# Recognition of a bacterio-opsin activator by a helical minibinder

The surface that the binder covers on this target, a bacterio-opsin activator sequence from Haloarculaceae, is built mostly of β-strands and their adjoining loops. It presents a patch of valines, several tyrosines, a few charged side chains and exposed backbone groups.

Target sequence: MKFLRVRLDPDPAFRHPMHEFIVERDGYGPTELLDWLPNDDVNTMIFRTRGDPAPYRDALSDVASLGAFEVADGPGDRFYTYAEDELSSAERDLFTAMTRVGLVVVTPVVFRTDGCIDGSVVGPATVVQSAVESVPDGVDVEVLEVSPYRTGPLEGGLN

The starting design is a helical minibinder of 79 residues.

Starting sequence: MARKRKKLTKEELEFLKEILREAEKRGDINVQISTLREIFKSIFKDLGEYIEAMLFIDQLAKKDPKAFKKIVERALKEN

Modelled complex:
Amino acid sequence: MKFLRVRLDPDPAFRHPMHEFIVERDGYGPTELLDWLPNDDVNTMIFRTRGDPAPYRDALSDVASLGAFEVADGPGDRFYTYAEDELSSAERDLFTAMTRVGLVVVTPVVFRTDGCIDGSVVGPATVVQSAVESVPDGVDVEVLEVSPYRTGPLEGGLN
Amino acid sequence: MARKRKKLTKEELEFLKEILREAEKRGDINVQISTLREIFKSIFKDLGEYIEAMLFIDQLAKKDPKAFKKIVERALKEN
């Protein structure tokens, strides 16, 4: 098995409106994707963000692809967002590339204030490689780390 | 919305347990939490129960490492 950490740099046209929201505004930290439940039409997602929840909640109401959403206070200056989102075909292609069967996506996935997305996966080497190769052309991929994620059948021979 | 989740196959569960064992050995908390999420997605009856459980586990990993370790050990023993 392999561990892979990447930084994705999507073209601005591929950036989700709520990611763009934190890029364009002072006073927000990175948005952390903590969990998701995909189905055929809708992704249910849980985020954690640092900043003022009120302008963020107002912006959510303007996102046409969202169904239900809720914003809840968290510890300190953080808040949680629950969202049901009907991703576009482009967004779905990127999401599908990173959530392939046979991968564990390591949370949090970090939507950075510079517009990049930091993510990590664990899985079979061939599946990890296929995930990187499946990233759409509109998204640049920087490999930050790749390493073995399993010792051999025997744990002997540490050097 | 009450939604049935696709059950993990025995092969899928054993694959996730292999990742969980290695992550515990390394002390890799984020991989442990992420793997537990994949395992738990298969056993909850509804979305609300799942979200509450996973938010609790996330907080527990930070605030009570002993209790978190017990959750991991129990997940490794599940069939």

Binder helix 1 lies over target M1, V104 and V122 and reaches Y149. Helix 2 runs from target V106 and T107 toward D35 and L37, while helix 3 covers target I46, R48, Y80 and Y82.

All structures and binding outcomes here are computed predictions, untested by experiment. Each round makes its swaps in the best design so far and is judged against it, and only improvements are carried forward.

## Round 1: R3→M and N30→T

With R3→M and N30→T, predicted binding to the target is greatly diminished. Binder R3, in the N-terminal loop, has no lasting partner, and N30 in helix 2 only grazes target V106, T107 and P108. The variant cannot be placed reliably on the target, a loss that these sparse contacts do not explain.

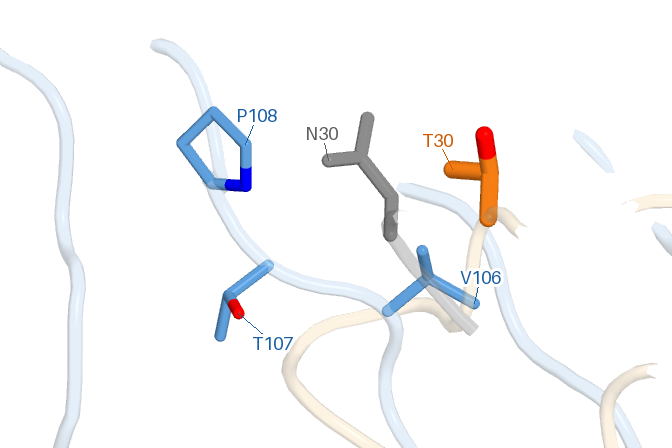
N30→T overlaid on the earlier pose near target V106, T107 and P108, with the old side chain gray, the new one orange and target residues blue. Each close-up shows one of several predicted models, with close polar atoms joined by dashes; the text follows the consensus of the predictions, so the two can differ.

## Round 2: V31→Y

The V31→Y variant, modelled with the target, is seemingly a far weaker binder. V31 in binder helix 2 nestles against target V106, V122 and Y149, whereas the tyrosine variant finds no convincing fit. A hollow that suits a compact, nonpolar valine probably lacks room for a phenol ring.

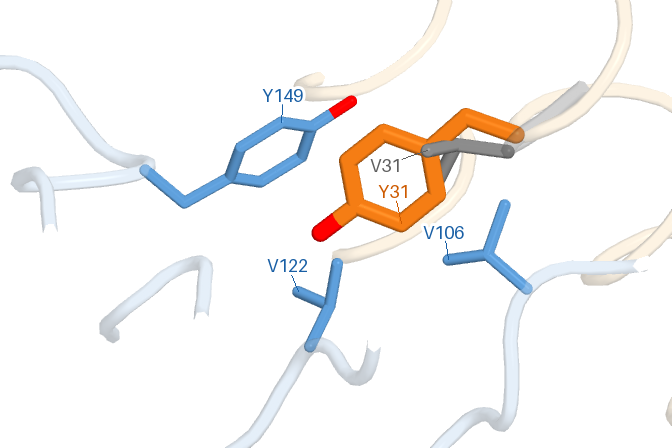
V31→Y overlaid on the earlier pose, among target V106, V122 and Y149.

## Round 3: A2→P and D58→E

The modelled complex suggests that A2→P with D58→E tightens binding. Binder position 2 has no persistent contact before or after, and position 58 in helix 3 forms a salt bridge to target R48 with either acid. Glutamate's extra methylene may ease that pairing, or proline may restrain the N-terminal loop, but their effects cannot be separated. Both swaps are carried forward.

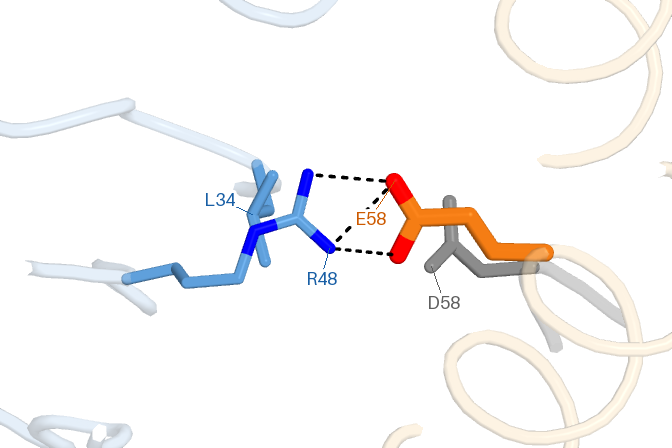
D58→E beside target L34 and R48.

## Round 4: L16→A and E58→W

Predicted affinity following L16→A and E58→W turns out much lower. L16 in binder helix 1 only brushes target V104, while E58 pairs with target R48. No dependable complex emerges for the variant. Tryptophan cannot form the salt bridge, and alanine may leave a gap in the binder's own packing, so either swap could be responsible.

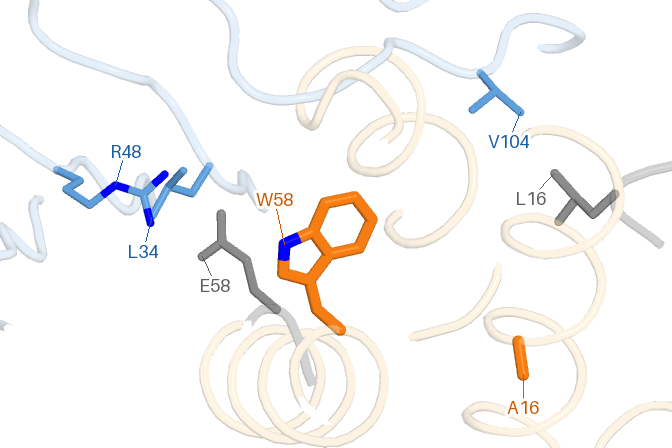
E58→W and L16→A overlaid on the earlier pose, with target L34, R48 and V104.

## Round 5: Y50→D

Given Y50→D, the variant is expected to bind far less well than the best design so far. Y50 in binder helix 3 rests against target D35 and hydrogen-bonds to it. Aspartate removes the ring and would bring one negative charge near another, a plausible reason why the variant has no well-defined binding mode.

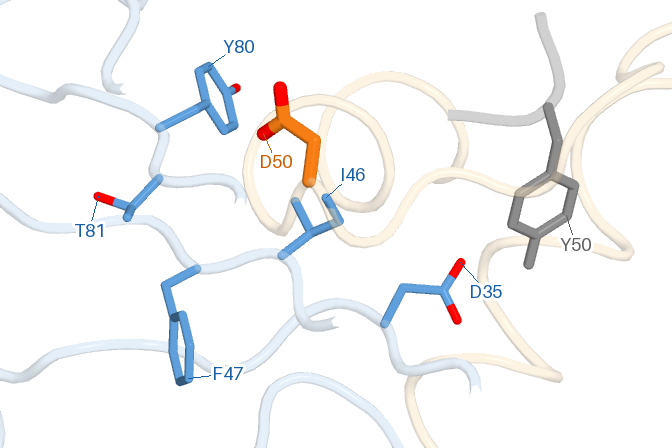
Y50→D overlaid on the earlier pose, near target D35, I46 and Y80.

## Round 6: A23→Y

In the A23→Y mutant, computed binding is sharply diminished. A23 in binder helix 1 makes only glancing contact with target Y149, and the tyrosine variant cannot be positioned with confidence. Light contact need not mean spare room: the larger ring may crowd the target or neighbouring binder residues.

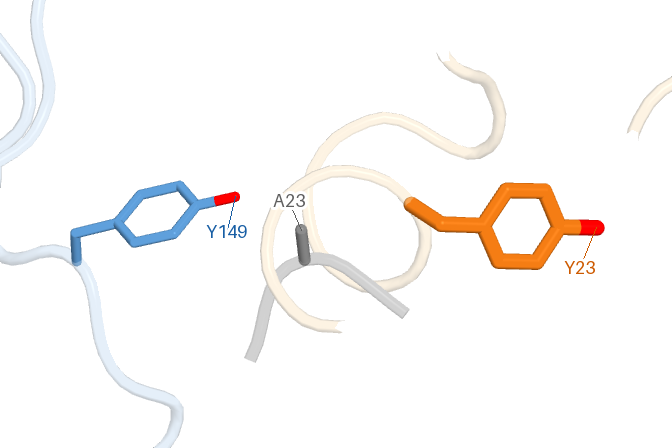
A23→Y overlaid on the earlier pose, beside target Y149.

## Round 7: R37→D and E38→D

The variant carrying R37→D and E38→D is modelled as a much weaker binder. In binder helix 2, R37 lies against target D35 and hydrogen-bonds to target T107 and the L34 backbone, while E38 has no regular partner. The variant settles into no clear orientation. Losing arginine's hydrogen bonds and placing an acid beside D35 is a likely cause, though neither swap is tested alone.

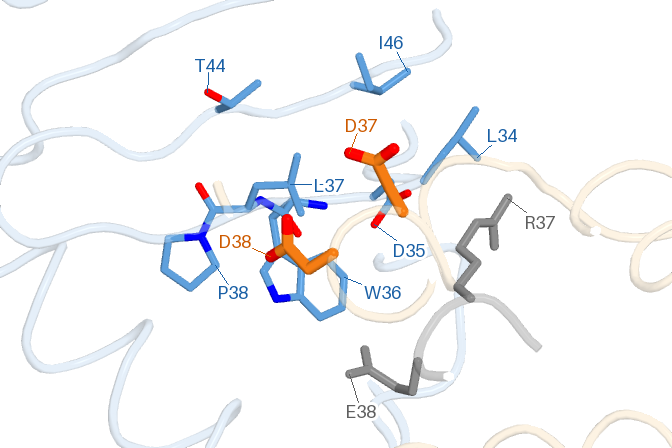
R37→D and E38→D overlaid on the earlier pose, near target L34, D35, W36 and L37.

## Round 8: V31→I and E58→D

Modelling suggests that V31→I with E58→D loosens binding. Binder I31 keeps valine's contacts with target V106, V122 and Y149 and adds F3. Binder D58 still pairs with target R48, and the binder's A23 backbone gains a hydrogen bond to target Y149. These added contacts do not account for a decline. Isoleucine may fit awkwardly, or the shorter acid may reach R48 less comfortably, which would agree with round 3.

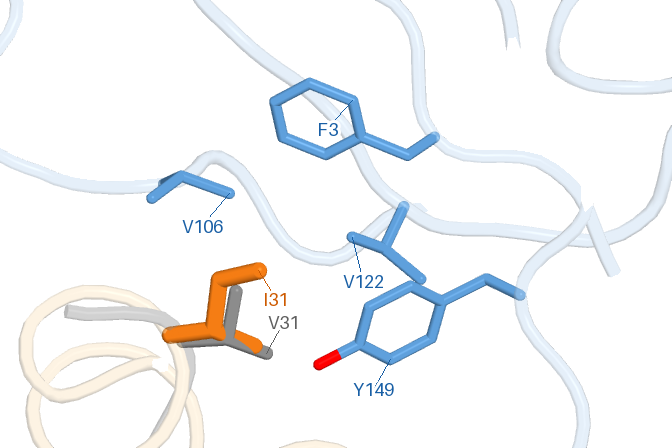
V31→I among target F3, V106, V122 and Y149.

## Round 9: R3→L and D28→M

After R3→L and D28→M, computed affinity is far lower. Binder R3 has no stable contact, but D28, in the loop between helices 1 and 2, hydrogen-bonds to target Y149. The variant yields no trustworthy complex. Methionine would give up that bond and might unsettle the turn, although a contribution from position 3 cannot be excluded.

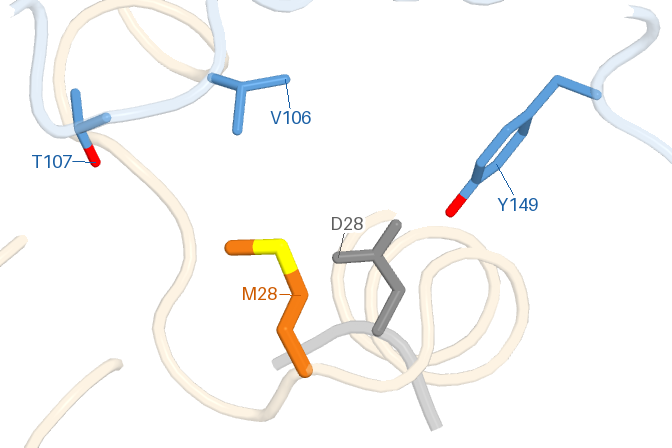
D28→M overlaid on the earlier pose, near target V106, T107 and Y149.

## Round 10: I19→Y and L55→Y

Given I19→Y and L55→Y, binding is expected to fall far short of the best design so far. I19 in binder helix 1 fits against target M1, V104 and V122, and L55 in helix 3 meets target Y80. With two tyrosines, the binder's placement is uncertain. Extra bulk or a buried hydroxyl could spoil either hydrophobic contact.

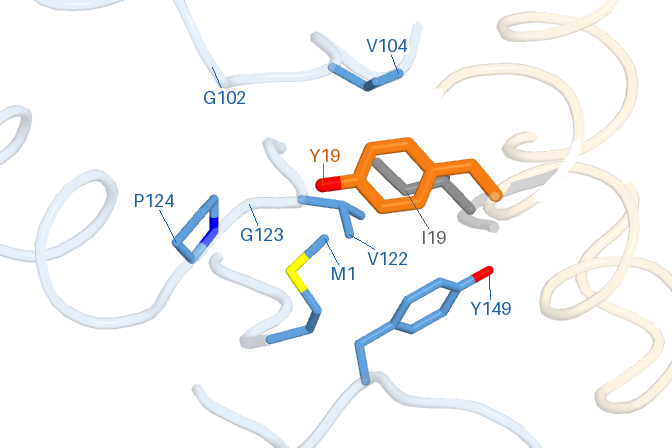
I19→Y with target M1, V104, V122 and Y149.

## Round 11: E24→L

With E24→L, predicted binding is essentially preserved. This position in binder helix 1 does not engage the target as either glutamate or leucine, which probably explains why removing its charge matters so little. The swap is not kept.

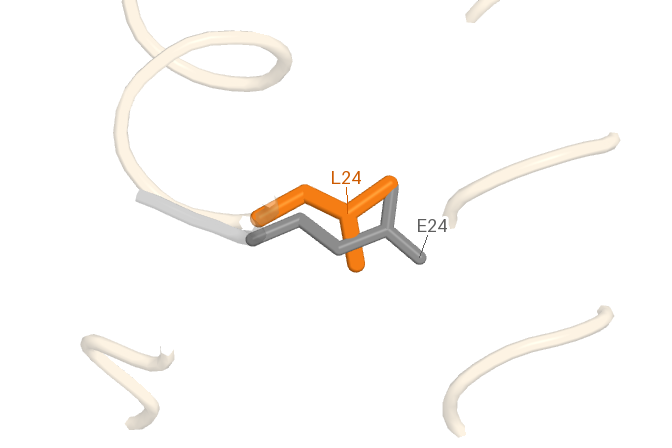
E24→L, with no target residue close enough to be drawn.

## Round 12: Y50→H and E58→Y

The Y50→H and E58→Y variant, as modelled, appears to be a far weaker binder. Both swaps alter polar contacts of binder helix 3, those of Y50 with target D35 and of E58 with target R48. No reliable bound arrangement is found. Histidine can still donate a hydrogen bond, whereas tyrosine cannot replace glutamate's charge, but this round alone does not separate the two.

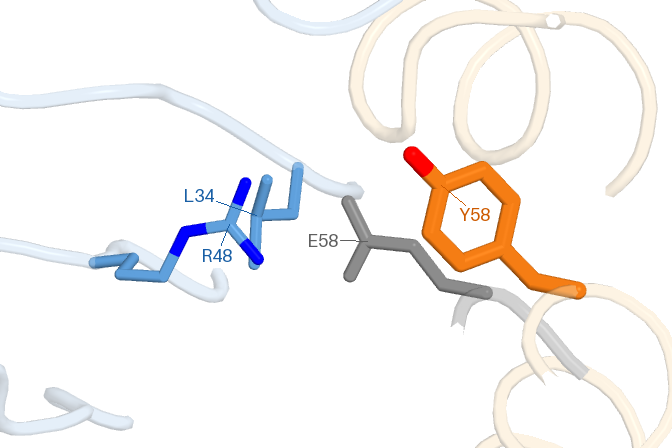
E58→Y overlaid on the earlier pose, beside target L34 and R48.

## Round 13: Y50→H

The modelled complex suggests that Y50→H alone leaves binding about unchanged. Histidine retains the hydrogen bond to target D35, though not tyrosine's packing. Binder R37 trades its bonds to target L34 and T107 for contacts with W36 and the V105 backbone. Binder K41 loses its salt bridge to target D35, and binder L47 picks up target T44.

A hydrogen-bond donor thus seems sufficient at position 50, which points to E58→Y, alone or in combination, as the liability in round 12. Y50 stays.

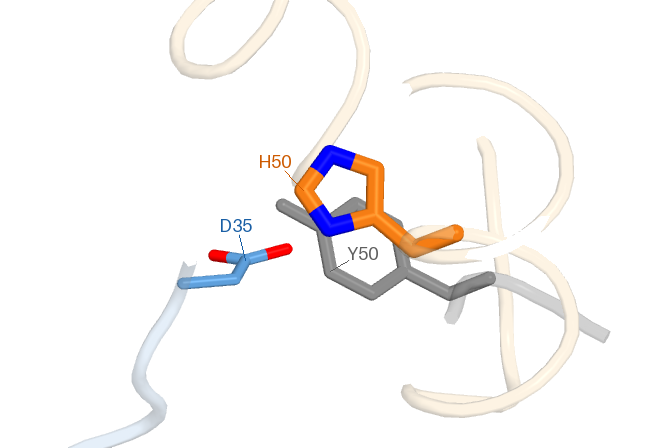
Y50→H beside target D35.

## Round 14: F15→R and E58→W

Predicted affinity following F15→R and E58→W turns out much lower. F15 in binder helix 1 covers target M1, G102, G123 and P124, an uncharged patch likely to suit a flat ring better than arginine. Tryptophan again removes the salt bridge to target R48. Either change could explain why the variant lacks a credible placement.

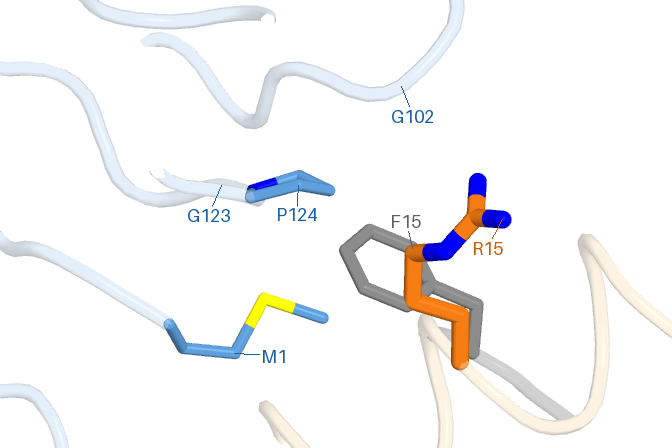
F15→R with target M1, G102, G123 and P124.

## Round 15: L16→K

Given L16→K, the variant is expected to fall short of the best design so far in binding. Where leucine skims target V104, lysine hydrogen-bonds to the target's L103 backbone. However, binder R26 loses its bond to the backbone of target P148, and binder S34 no longer rests on target V106. The new bond seems not to repay the disturbance elsewhere.

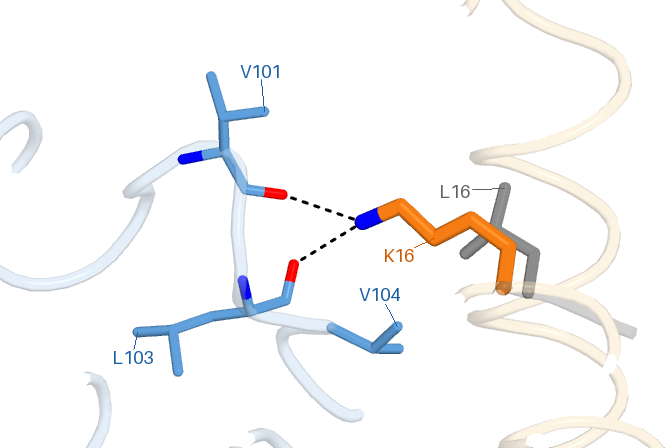
L16→K near target V101, L103 and V104.

## Round 16: E38→K

In the E38→K mutant, predicted binding is enhanced. Glutamate at this site in binder helix 2 has no consistent partner, but lysine hydrogen-bonds to the backbone of target R100 and L103 and lies along V101. Its ammonium group can donate to backbone carbonyls, as a carboxylate cannot, which probably underlies the gain.

Binder M54 also comes to rest on target D35 and I46, while binder S34, R37 and L47 give up some packing. K38 is carried forward.

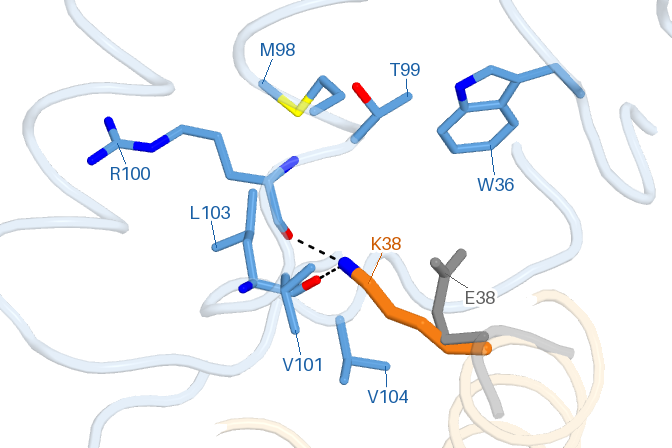
E38→K with target R100, V101, L103 and their neighbours.

## Round 17: R3→K and L60→I

The variant with R3→K and L60→I is modelled as a much weaker binder. Binder R3 now touches target N39, while L60 in helix 3 has no sustained target contact. The variant's position on the target is unresolved, and the contacts offer little explanation. A β-branched isoleucine might disturb the helix or its packing within the binder.

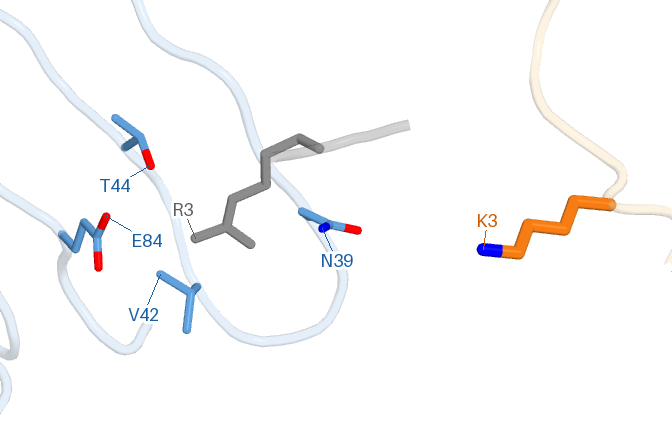
R3→K overlaid on the earlier pose, near target N39, V42, T44 and E84.

## Round 18: R3→K

The modelled complex suggests that R3→K alone tightens binding. Lysine gives up arginine's contact with target N39 and finds no lasting replacement, so the contacts do not explain the gain. The result does implicate L60→I, alone or in combination, in the previous round's loss. K3 is kept.

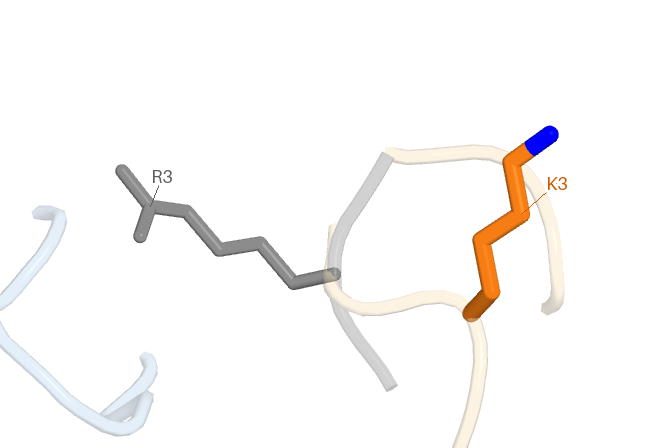
R3→K with the old binder overlaid on the new pose and no target residue close enough to be drawn.

## The resulting design

The best design overall comes from round 18 and carries A2→P, R3→K, E38→K and D58→E. It is predicted to bind far better than the starting design, and its interface is modelled with confidence.

Final sequence: MPKKRKKLTKEELEFLKEILREAEKRGDINVQISTLRKIFKSIFKDLGEYIEAMLFIEQLAKKDPKAFKKIVERALKEN

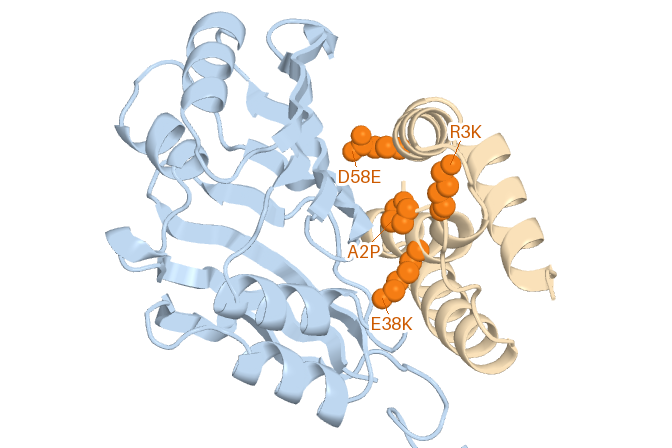
The whole final complex, with the target pale blue, the binder pale orange and the side chains that differ from the start as orange spheres.

## What this target wants from a binder

The predictions favor a closely fitted nonpolar face: an aromatic ring at binder position 15 over target G102 and P124, and aliphatic side chains at 19 and 31 against the target's valines. Binder A23 is best left small, and L47, I51, M54 and L55 supply the packing from helix 3.

Around these, they favor matched polar groups. Binder K38 and R37 bond to exposed target backbone, tyrosine or histidine at 50 bonds to target D35, binder D28 meets target Y149, and binder E58 pairs with target R48. Lysine is preferred to arginine at binder position 3, for no evident reason. The evidence for positions 15, 19, 28, 37, 55 and 58 comes from paired swaps and is less certain.

The predictions argue against bulky rings at binder positions 23, 31 and probably 58, acids facing target D35, and lysine in place of binder L16. They also suggest caution with residues such as binder L60, which may matter without touching the target.